Q: A target histidine ringed by greasy binder side chains marks this site on a bacterial ArsR family DNA-binding transcriptional regulator.

The target sequence is: MTPSLSAPTEVGGLHRCAEQGPEESRPAEARDRLLRAEEASRLADLFRLLGDPTRAQLLYALLESGELCVCDLASVVEVTDTAVSHALRLLRTAGIVTSRRSGRMIYYRLADAHVRMLLDLSREHLRHELPRHEHFTAYPVEGA

The starting 63-residue minibinder is: SEENRAVIRAFIFFLLIYIALMTDPKLSPEEKEEIRRRFDEEERAFKRWLRERGLDKKFRYLQ

The two are predicted to dock like this:
């Protein structure tokens, strides 16, 4: 009967959770609520997709304008049409933007309200999170 | 406030997770329904939290 002896190394960090319900599936229950490896990979891909300045600018251009074609996006973000098309393909595959065809033009927009909500919240959070450094702007640089 | 910024940050991460899961083609309809149900509860709580602090009008897409 050595199961109780096999747990001493974990007692230091697990005293309450391990003793509340060792026979219950509490760790398995927590594991079910955590990201599965596949979900974690999808989330990491989303972070990688959103963590690009050019793609972020495209998304916020769409947030403000509603719908734009590749040419307009390229002009607003000041990158090539090819770079915009590639970024939009990645964003569409990830479900972040959708497209519609109108004649020879393809127009892009944000996929749904949750994407718009994400962008809206993130921008306001960033603007209040980063210090403005009022002292930084109070010292004009004339000799530079 | 710093406490408000932390709550908003936490919801942003929750929203990122939601979007990643709902766009996953390998999830079954039943799994997506469960995720949507849990998210709806959290979204309602977050919107109420914003309203209580007068923050809801700063965000166009939280109606």
């Amino acid at each position: 009967m050595t199961p109780s002896l096999s747990a001493p190394t974990e007692v230091g960090g697990l005293h309450r959770c391990a003793e509340q319900g060792p026979e219950e599936s509490r760790p398995a229950e927590a594991r079910d609520r955590l990201l599965r490896a596949e979900e974690a990979s999808r989330l990491a891909d989303l972070f990688r997709l959103l963590g690009d300045p050019t793609r972020a600018q495209l998304l916020y251009a769409l947030l403000e304008s509603g719908e734009l074609c590749v040419c307009d996006l390229a002009s607003v973000v000041e990158v090539t049409d090819t770079a915009v098309s590639h970024a939009l393909r990645l964003l569409r595959t990830a479900g972040i933007v959708t497209s519609r065809r109108s004649g020879r033009m393809i127009y892009y927009r944000l996929a749904d309200a949750h994407v718009r909500m994400l962008l809206d919240l993130s921008r306001e959070h960033l603007r209040h999170e980063l210090p403005r450094h009022e002292h930084f702007t109070a010292y004009p640089v004339e000799g530079a | 406030s710093e406490e408000n910024r932390a709550v908003i940050r936490a919801f942003i991460f929750f929203l990122l997770i939601y979007i990643a899961l709902m766009t996953d083609p390998k999830l079954s309809p039943e799994e997506k329904e469960e995720i949507r149900r849990r998210f709806d509860e959290e979204e309602r709580a977050f919107k109420r939290w914003l309203r209580e602090r007068g923050l809801d009008k700063k965000f166009r897409y939280l109606q």

How do they meet?

A: That histidine is His114. The binder's first helix lies against it and a leucine-rich target surface, supported by the second helix and the tail. All structures and binding effects here are inferred by computation, not observed.

Q: Binder Ile8, in the first helix, rests on target Leu121. How does p.Ile8Phe affect recognition?

A: Predicted recognition is essentially the same, so the template, the best design so far, stays. The variant's placement is too uncertain to say what the ring touches.

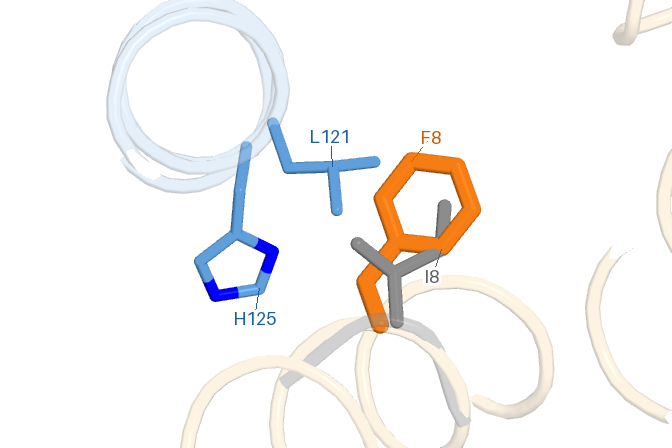
p.Ile8Phe overlaid on the template pose near target Leu121 and His125, with the old side chain gray, the new orange and target residues blue. Only one of the repeated predictions is pictured each time, with dashes for its possible hydrogen bonds; the discussion ignores those that don't recur across predictions.

Q: Binder Lys26, in the loop between the helices, forms a salt bridge with target Glu38. Should I expect p.Lys26Gly to boost binding?

A: No, expect little change, and Lys26 stays. The bridge goes, as does binder Ile17's contact with target Leu43, suggesting that neither is essential.

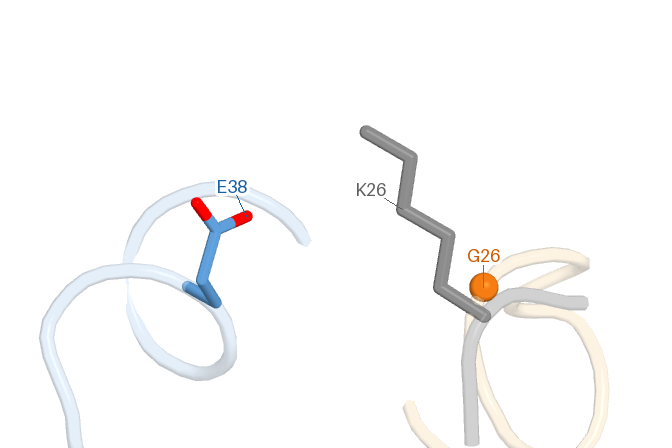
p.Lys26Gly beside target Glu38.

Q: Binder Leu15, in the first helix, nestles against target His114, Met117 and Leu118. Is p.Leu15Gln bad news?

A: Yes, predicted binding suffers, so Leu15 stays. No reliable pose emerges, but a polar amide probably suits this largely hydrophobic patch poorly.

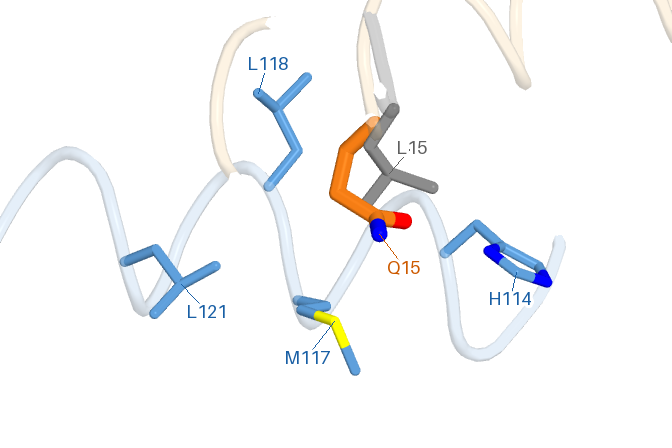
p.Leu15Gln among target His114, Met117, Leu118 and Leu121.

Q: Binder Lys58, in the tail, only grazes target Asp120, Glu124 and His128. Is p.Lys58Tyr beneficial, detrimental or neutral?

A: Beneficial in the prediction, and this becomes the template. Tyr58 meets target Phe136 and Ala138, while binder Arg60 gains a salt bridge with target Glu64. Either the ring packing or the charge pair may help in this model.

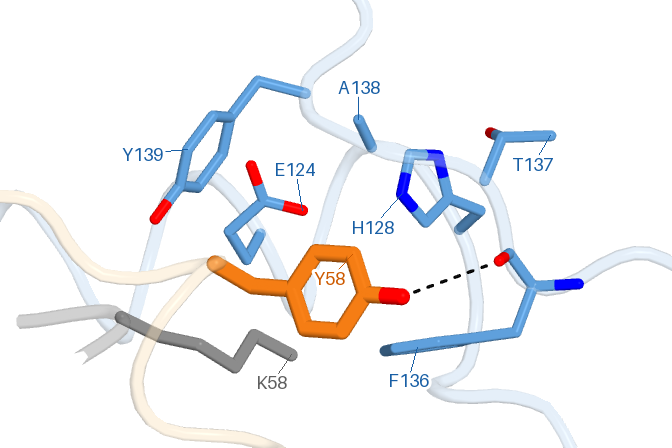
p.Lys58Tyr with target Glu124, His128, Phe136 and Ala138.

Q: Binder Glu43, in the second helix, leans on target Met117. Should p.Glu43His be avoided?

A: Yes, modelled binding drops, and Glu43 stays. The complex is uncertain, though a rigid, mostly neutral ring may substitute poorly for a flexible acid.

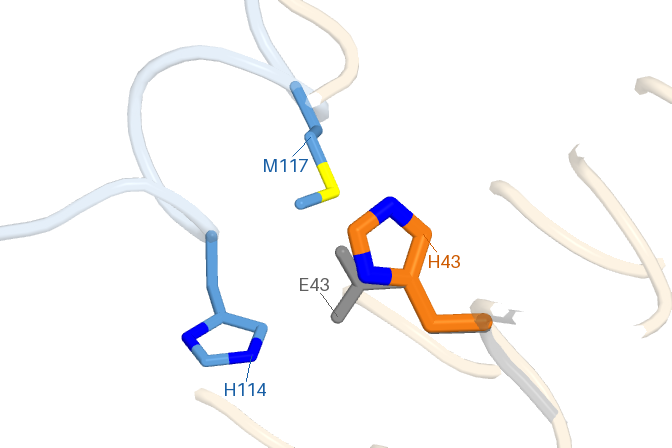
p.Glu43His overlaid on the template pose near target His114 and Met117.

Q: Binder Arg9, in the first helix, lies against target His125. Where does p.Arg9Ser stand relative to the template?

A: Ahead in predicted binding, so it is carried forward. Ser9 hydrogen-bonds to His125, which now also touches binder Arg5 and Ile12. The smaller side chain plausibly lets its neighbours close in.

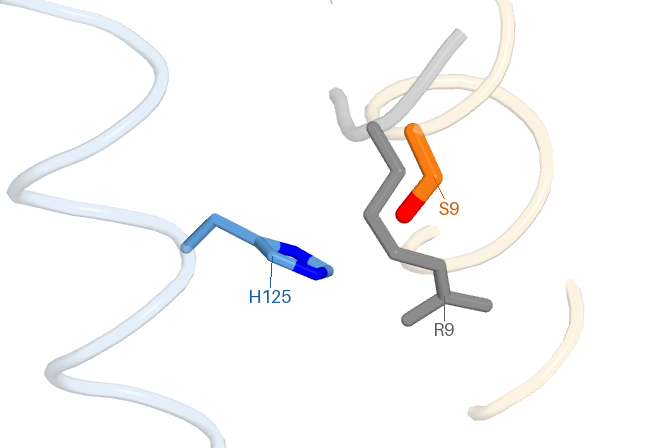
p.Arg9Ser beside target His125.

Q: Binder Thr23 ends the first helix, touching target Gly95 and making a backbone hydrogen bond with target Arg42. What does p.Thr23Leu do to recognition?

A: Predicted recognition improves, and Leu23 joins the template. It covers Gly95 and Ile96 in a target loop. That hydrophobic packing seems to outweigh losing the hydrogen bond, binder Asp24's salt bridge with Arg42 and binder Ile19's contact with target Val115.

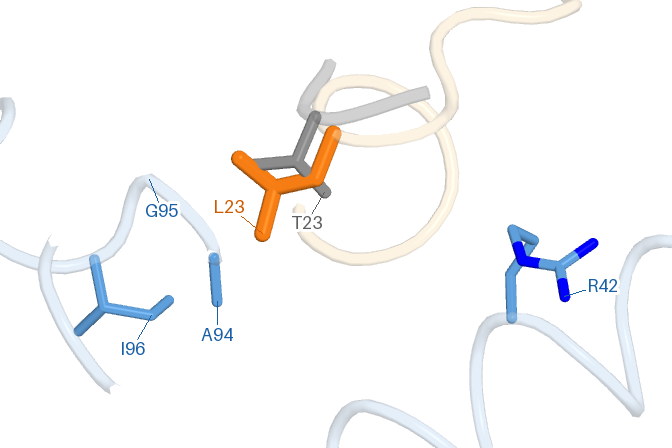
p.Thr23Leu with target Arg42, Ala94, Gly95 and Ile96.

Q: With Leu23 on that loop and binder Phe39, in the second helix, against target His114, should I expect a boost from p.Leu23Trp/p.Phe39Ser?

A: No, expect a steep decline; the template stays. The binder cannot be placed reliably. Tryptophan may crowd the loop and serine may uncover His114, but their effects cannot be separated.

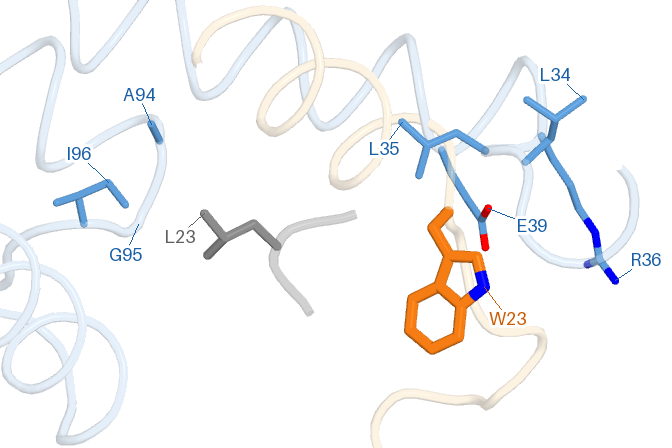
p.Leu23Trp overlaid on the template pose near target Leu35, Glu39, Gly95 and Ile96.

Q: Binder Leu16, in the first helix, contacts target Leu46, Phe47 and Leu118, while binder Tyr58 now merely brushes target Asp120. Is p.Leu16Ala/p.Tyr58Lys bad news?

A: No, the prediction is neutral, and neither is kept. Ala16 retains only Phe47, Lys58 skims target Glu124, and binder Phe11 picks up target Met117, perhaps offsetting the lost packing.

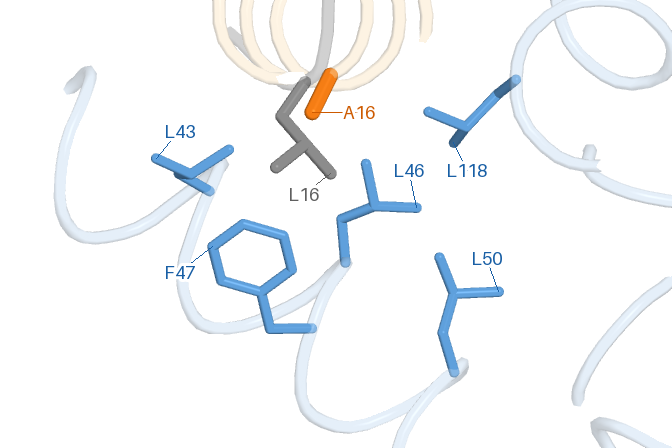
p.Leu16Ala among target Leu43, Leu46, Phe47, Leu50 and Leu118.

Q: In the binder's first helix, Phe14 has no stable target contact and Ile17 touches target Leu35. Which label fits p.Phe14Ala/p.Ile17Leu: beneficial, detrimental or neutral?

A: Beneficial, as computed, and both enter the template. Ala14 also lacks a target partner, Leu17 touches target Leu35 and Glu39, and binder Phe13 gains Leu35. A snugger fit there may explain it, though neither replacement can take sole credit.

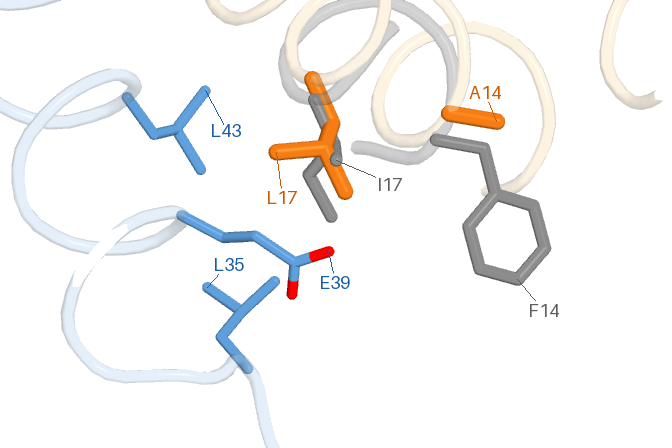
p.Phe14Ala/p.Ile17Leu with target Leu35, Glu39 and Leu43.

Q: That neighbouring Phe13 sits against target Leu35 and Leu43. Should p.Phe13His be avoided?

A: Yes, predicted binding drops sharply, so Phe13 stays. His13 makes no lasting target contact, and the binder shifts. The leucines probably need a more hydrophobic partner than histidine.

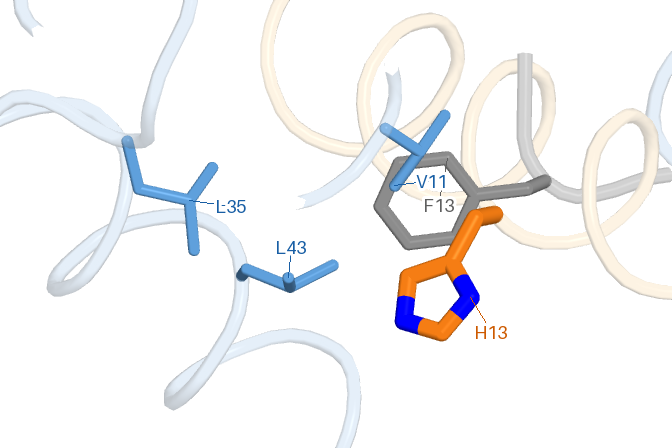
p.Phe13His near target Val11, Leu35 and Leu43.

Q: Binder Glu43 now hydrogen-bonds to target His114 as well as touching Met117. Where does p.Glu43Ser stand?

A: Far behind the template in predicted binding, and it is discarded. Serine loses both contacts, although binder Phe11 gains Met117. Together with the histidine variant, this suggests that glutamate's reach and carboxylate matter.

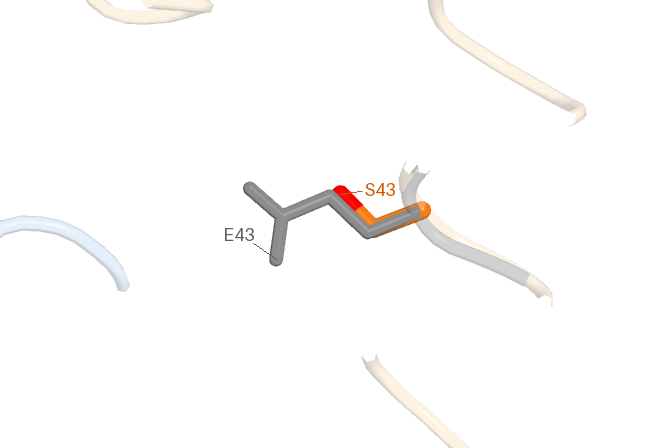
p.Glu43Ser with the template overlaid on the new pose and no target residue close enough to draw.

Q: Binder Tyr58 lightly brushes target Asp120 and Glu124. How does p.Tyr58Arg affect recognition?

A: It looks essentially the same in the model, so Tyr58 stays. Arginine only skims those acids and target His128, apparently too loosely for its charge to help.

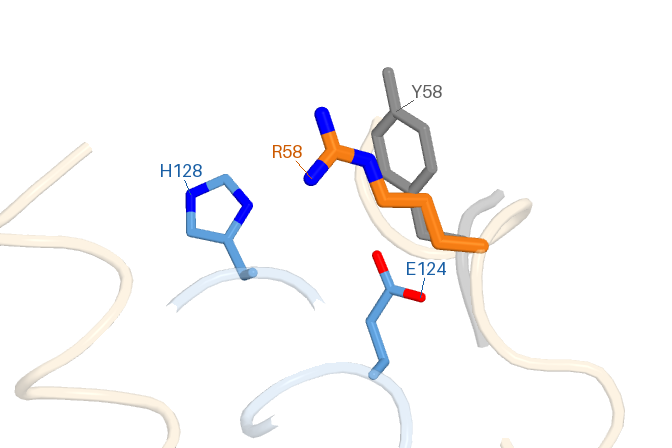
p.Tyr58Arg near target Glu124 and His128.

Q: In the binder's first helix, Tyr18 rests on target His114 and Leu21 on target Glu39. Should I expect p.Tyr18Asp/p.Leu21Lys to boost binding?

A: No, expect a large decline; neither is kept. There is no dependable pose to inspect. Charged groups may cost packing and resist burial, but either replacement could be responsible.

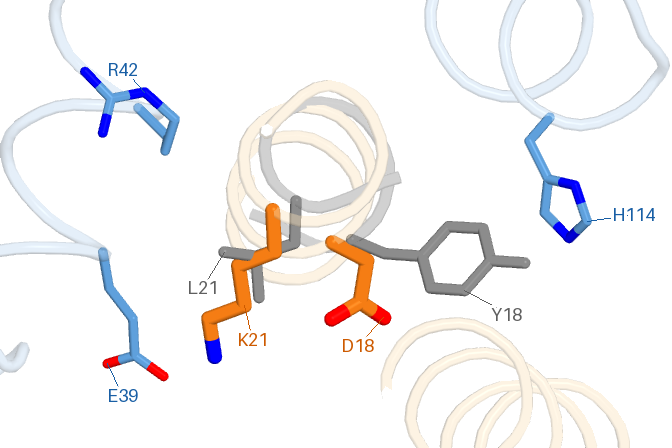
p.Tyr18Asp/p.Leu21Lys overlaid on the template pose near target Glu39, Arg42 and His114.

Q: Given binder Tyr58's glancing contact with target Asp120 and Glu124, is p.Tyr58Met bad news?

A: No, predicted binding is about level, and the template stays. Methionine just grazes those residues and target His128. Tyrosine's earlier packing on target Phe136 has not persisted, which may explain why this position now seems so tolerant.

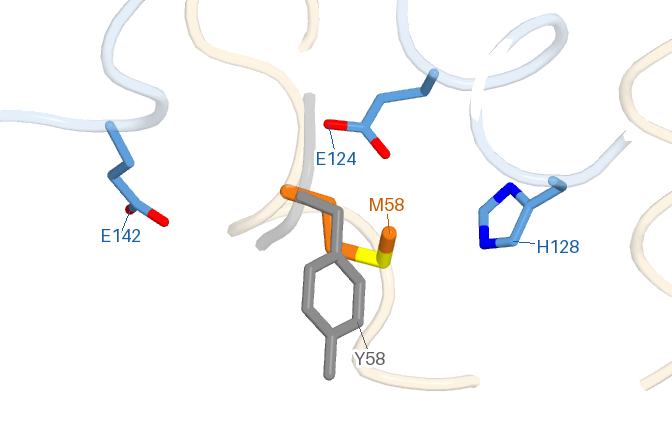
p.Tyr58Met near target Glu124, His128 and Glu142.

Q: Binder Ala20, in the first helix, tucks against target Arg42, Leu43 and Leu46. Is p.Ala20Pro beneficial, detrimental or neutral?

A: Detrimental in the prediction, so Ala20 stays. Pro20 loses Leu43, binder Phe13 leaves both its target leucines, and binder Leu17 leaves target Glu39. Binder Asp24 regains its salt bridge with Arg42 and binder Tyr58 meets target Pro131, evidently without compensating. Proline lacks a backbone amide hydrogen and probably distorts the helix.

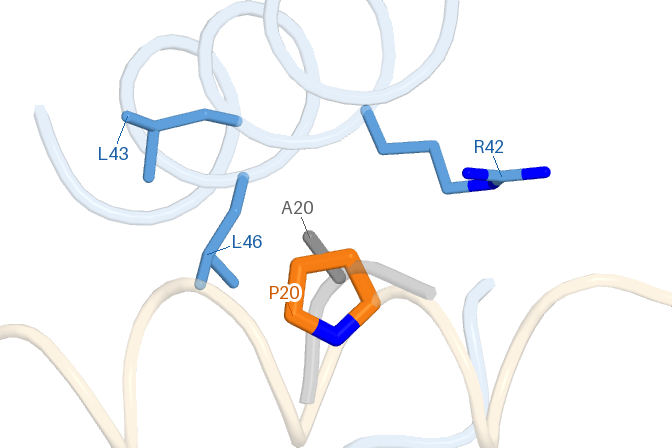
p.Ala20Pro against target Arg42, Leu43 and Leu46.

Q: Which design comes out best overall?

A: The one carrying p.Arg9Ser/p.Phe14Ala/p.Ile17Leu/p.Thr23Leu/p.Lys58Tyr. It is predicted to bind far better than the start, with a confidently modelled interface.

Its sequence is: SEENRAVISAFIFALLLYIALMLDPKLSPEEKEEIRRRFDEEERAFKRWLRERGLDKYFRYLQ

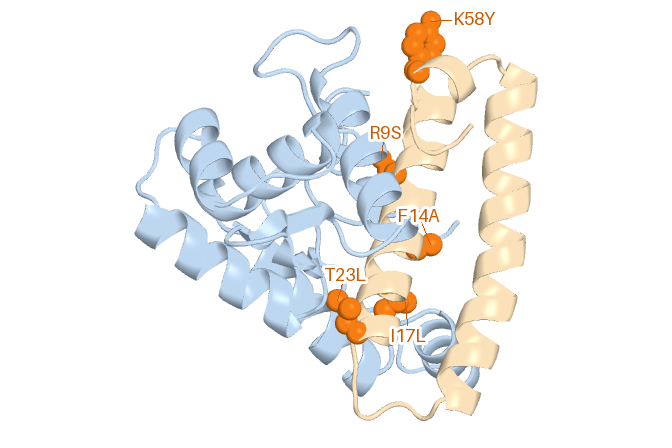
The final complex, with the target pale blue, the binder pale orange and side chains that differ from the start as orange spheres.

Q: What does this target want from a binder?

A: The predictions favor a hydrophobic face on the binder's first helix: Phe13 and Leu17 near target Leu35, Leu15 and Ile19 on target His114 and Leu118, a helix-friendly Ala20, and Leu23 on target Gly95 and Ile96. Around His114 they favor keeping the binder's aromatic Tyr18 and Phe39 and its hydrogen-bonding Glu43, while small, polar Ser9 suits target His125. Binder Phe59 through Leu62 cover the area around target Asp120 and Leu121, though, like Ile19, they are untested.

Binder positions 8, 26 and, in the later templates, 58 appear tolerant. The predictions disfavor polar replacements at 13 and 15, proline at 20 and losing Glu43. They also disfavor tryptophan at 23 with serine at 39, and charges at 18 and 21, each judged only as a pair.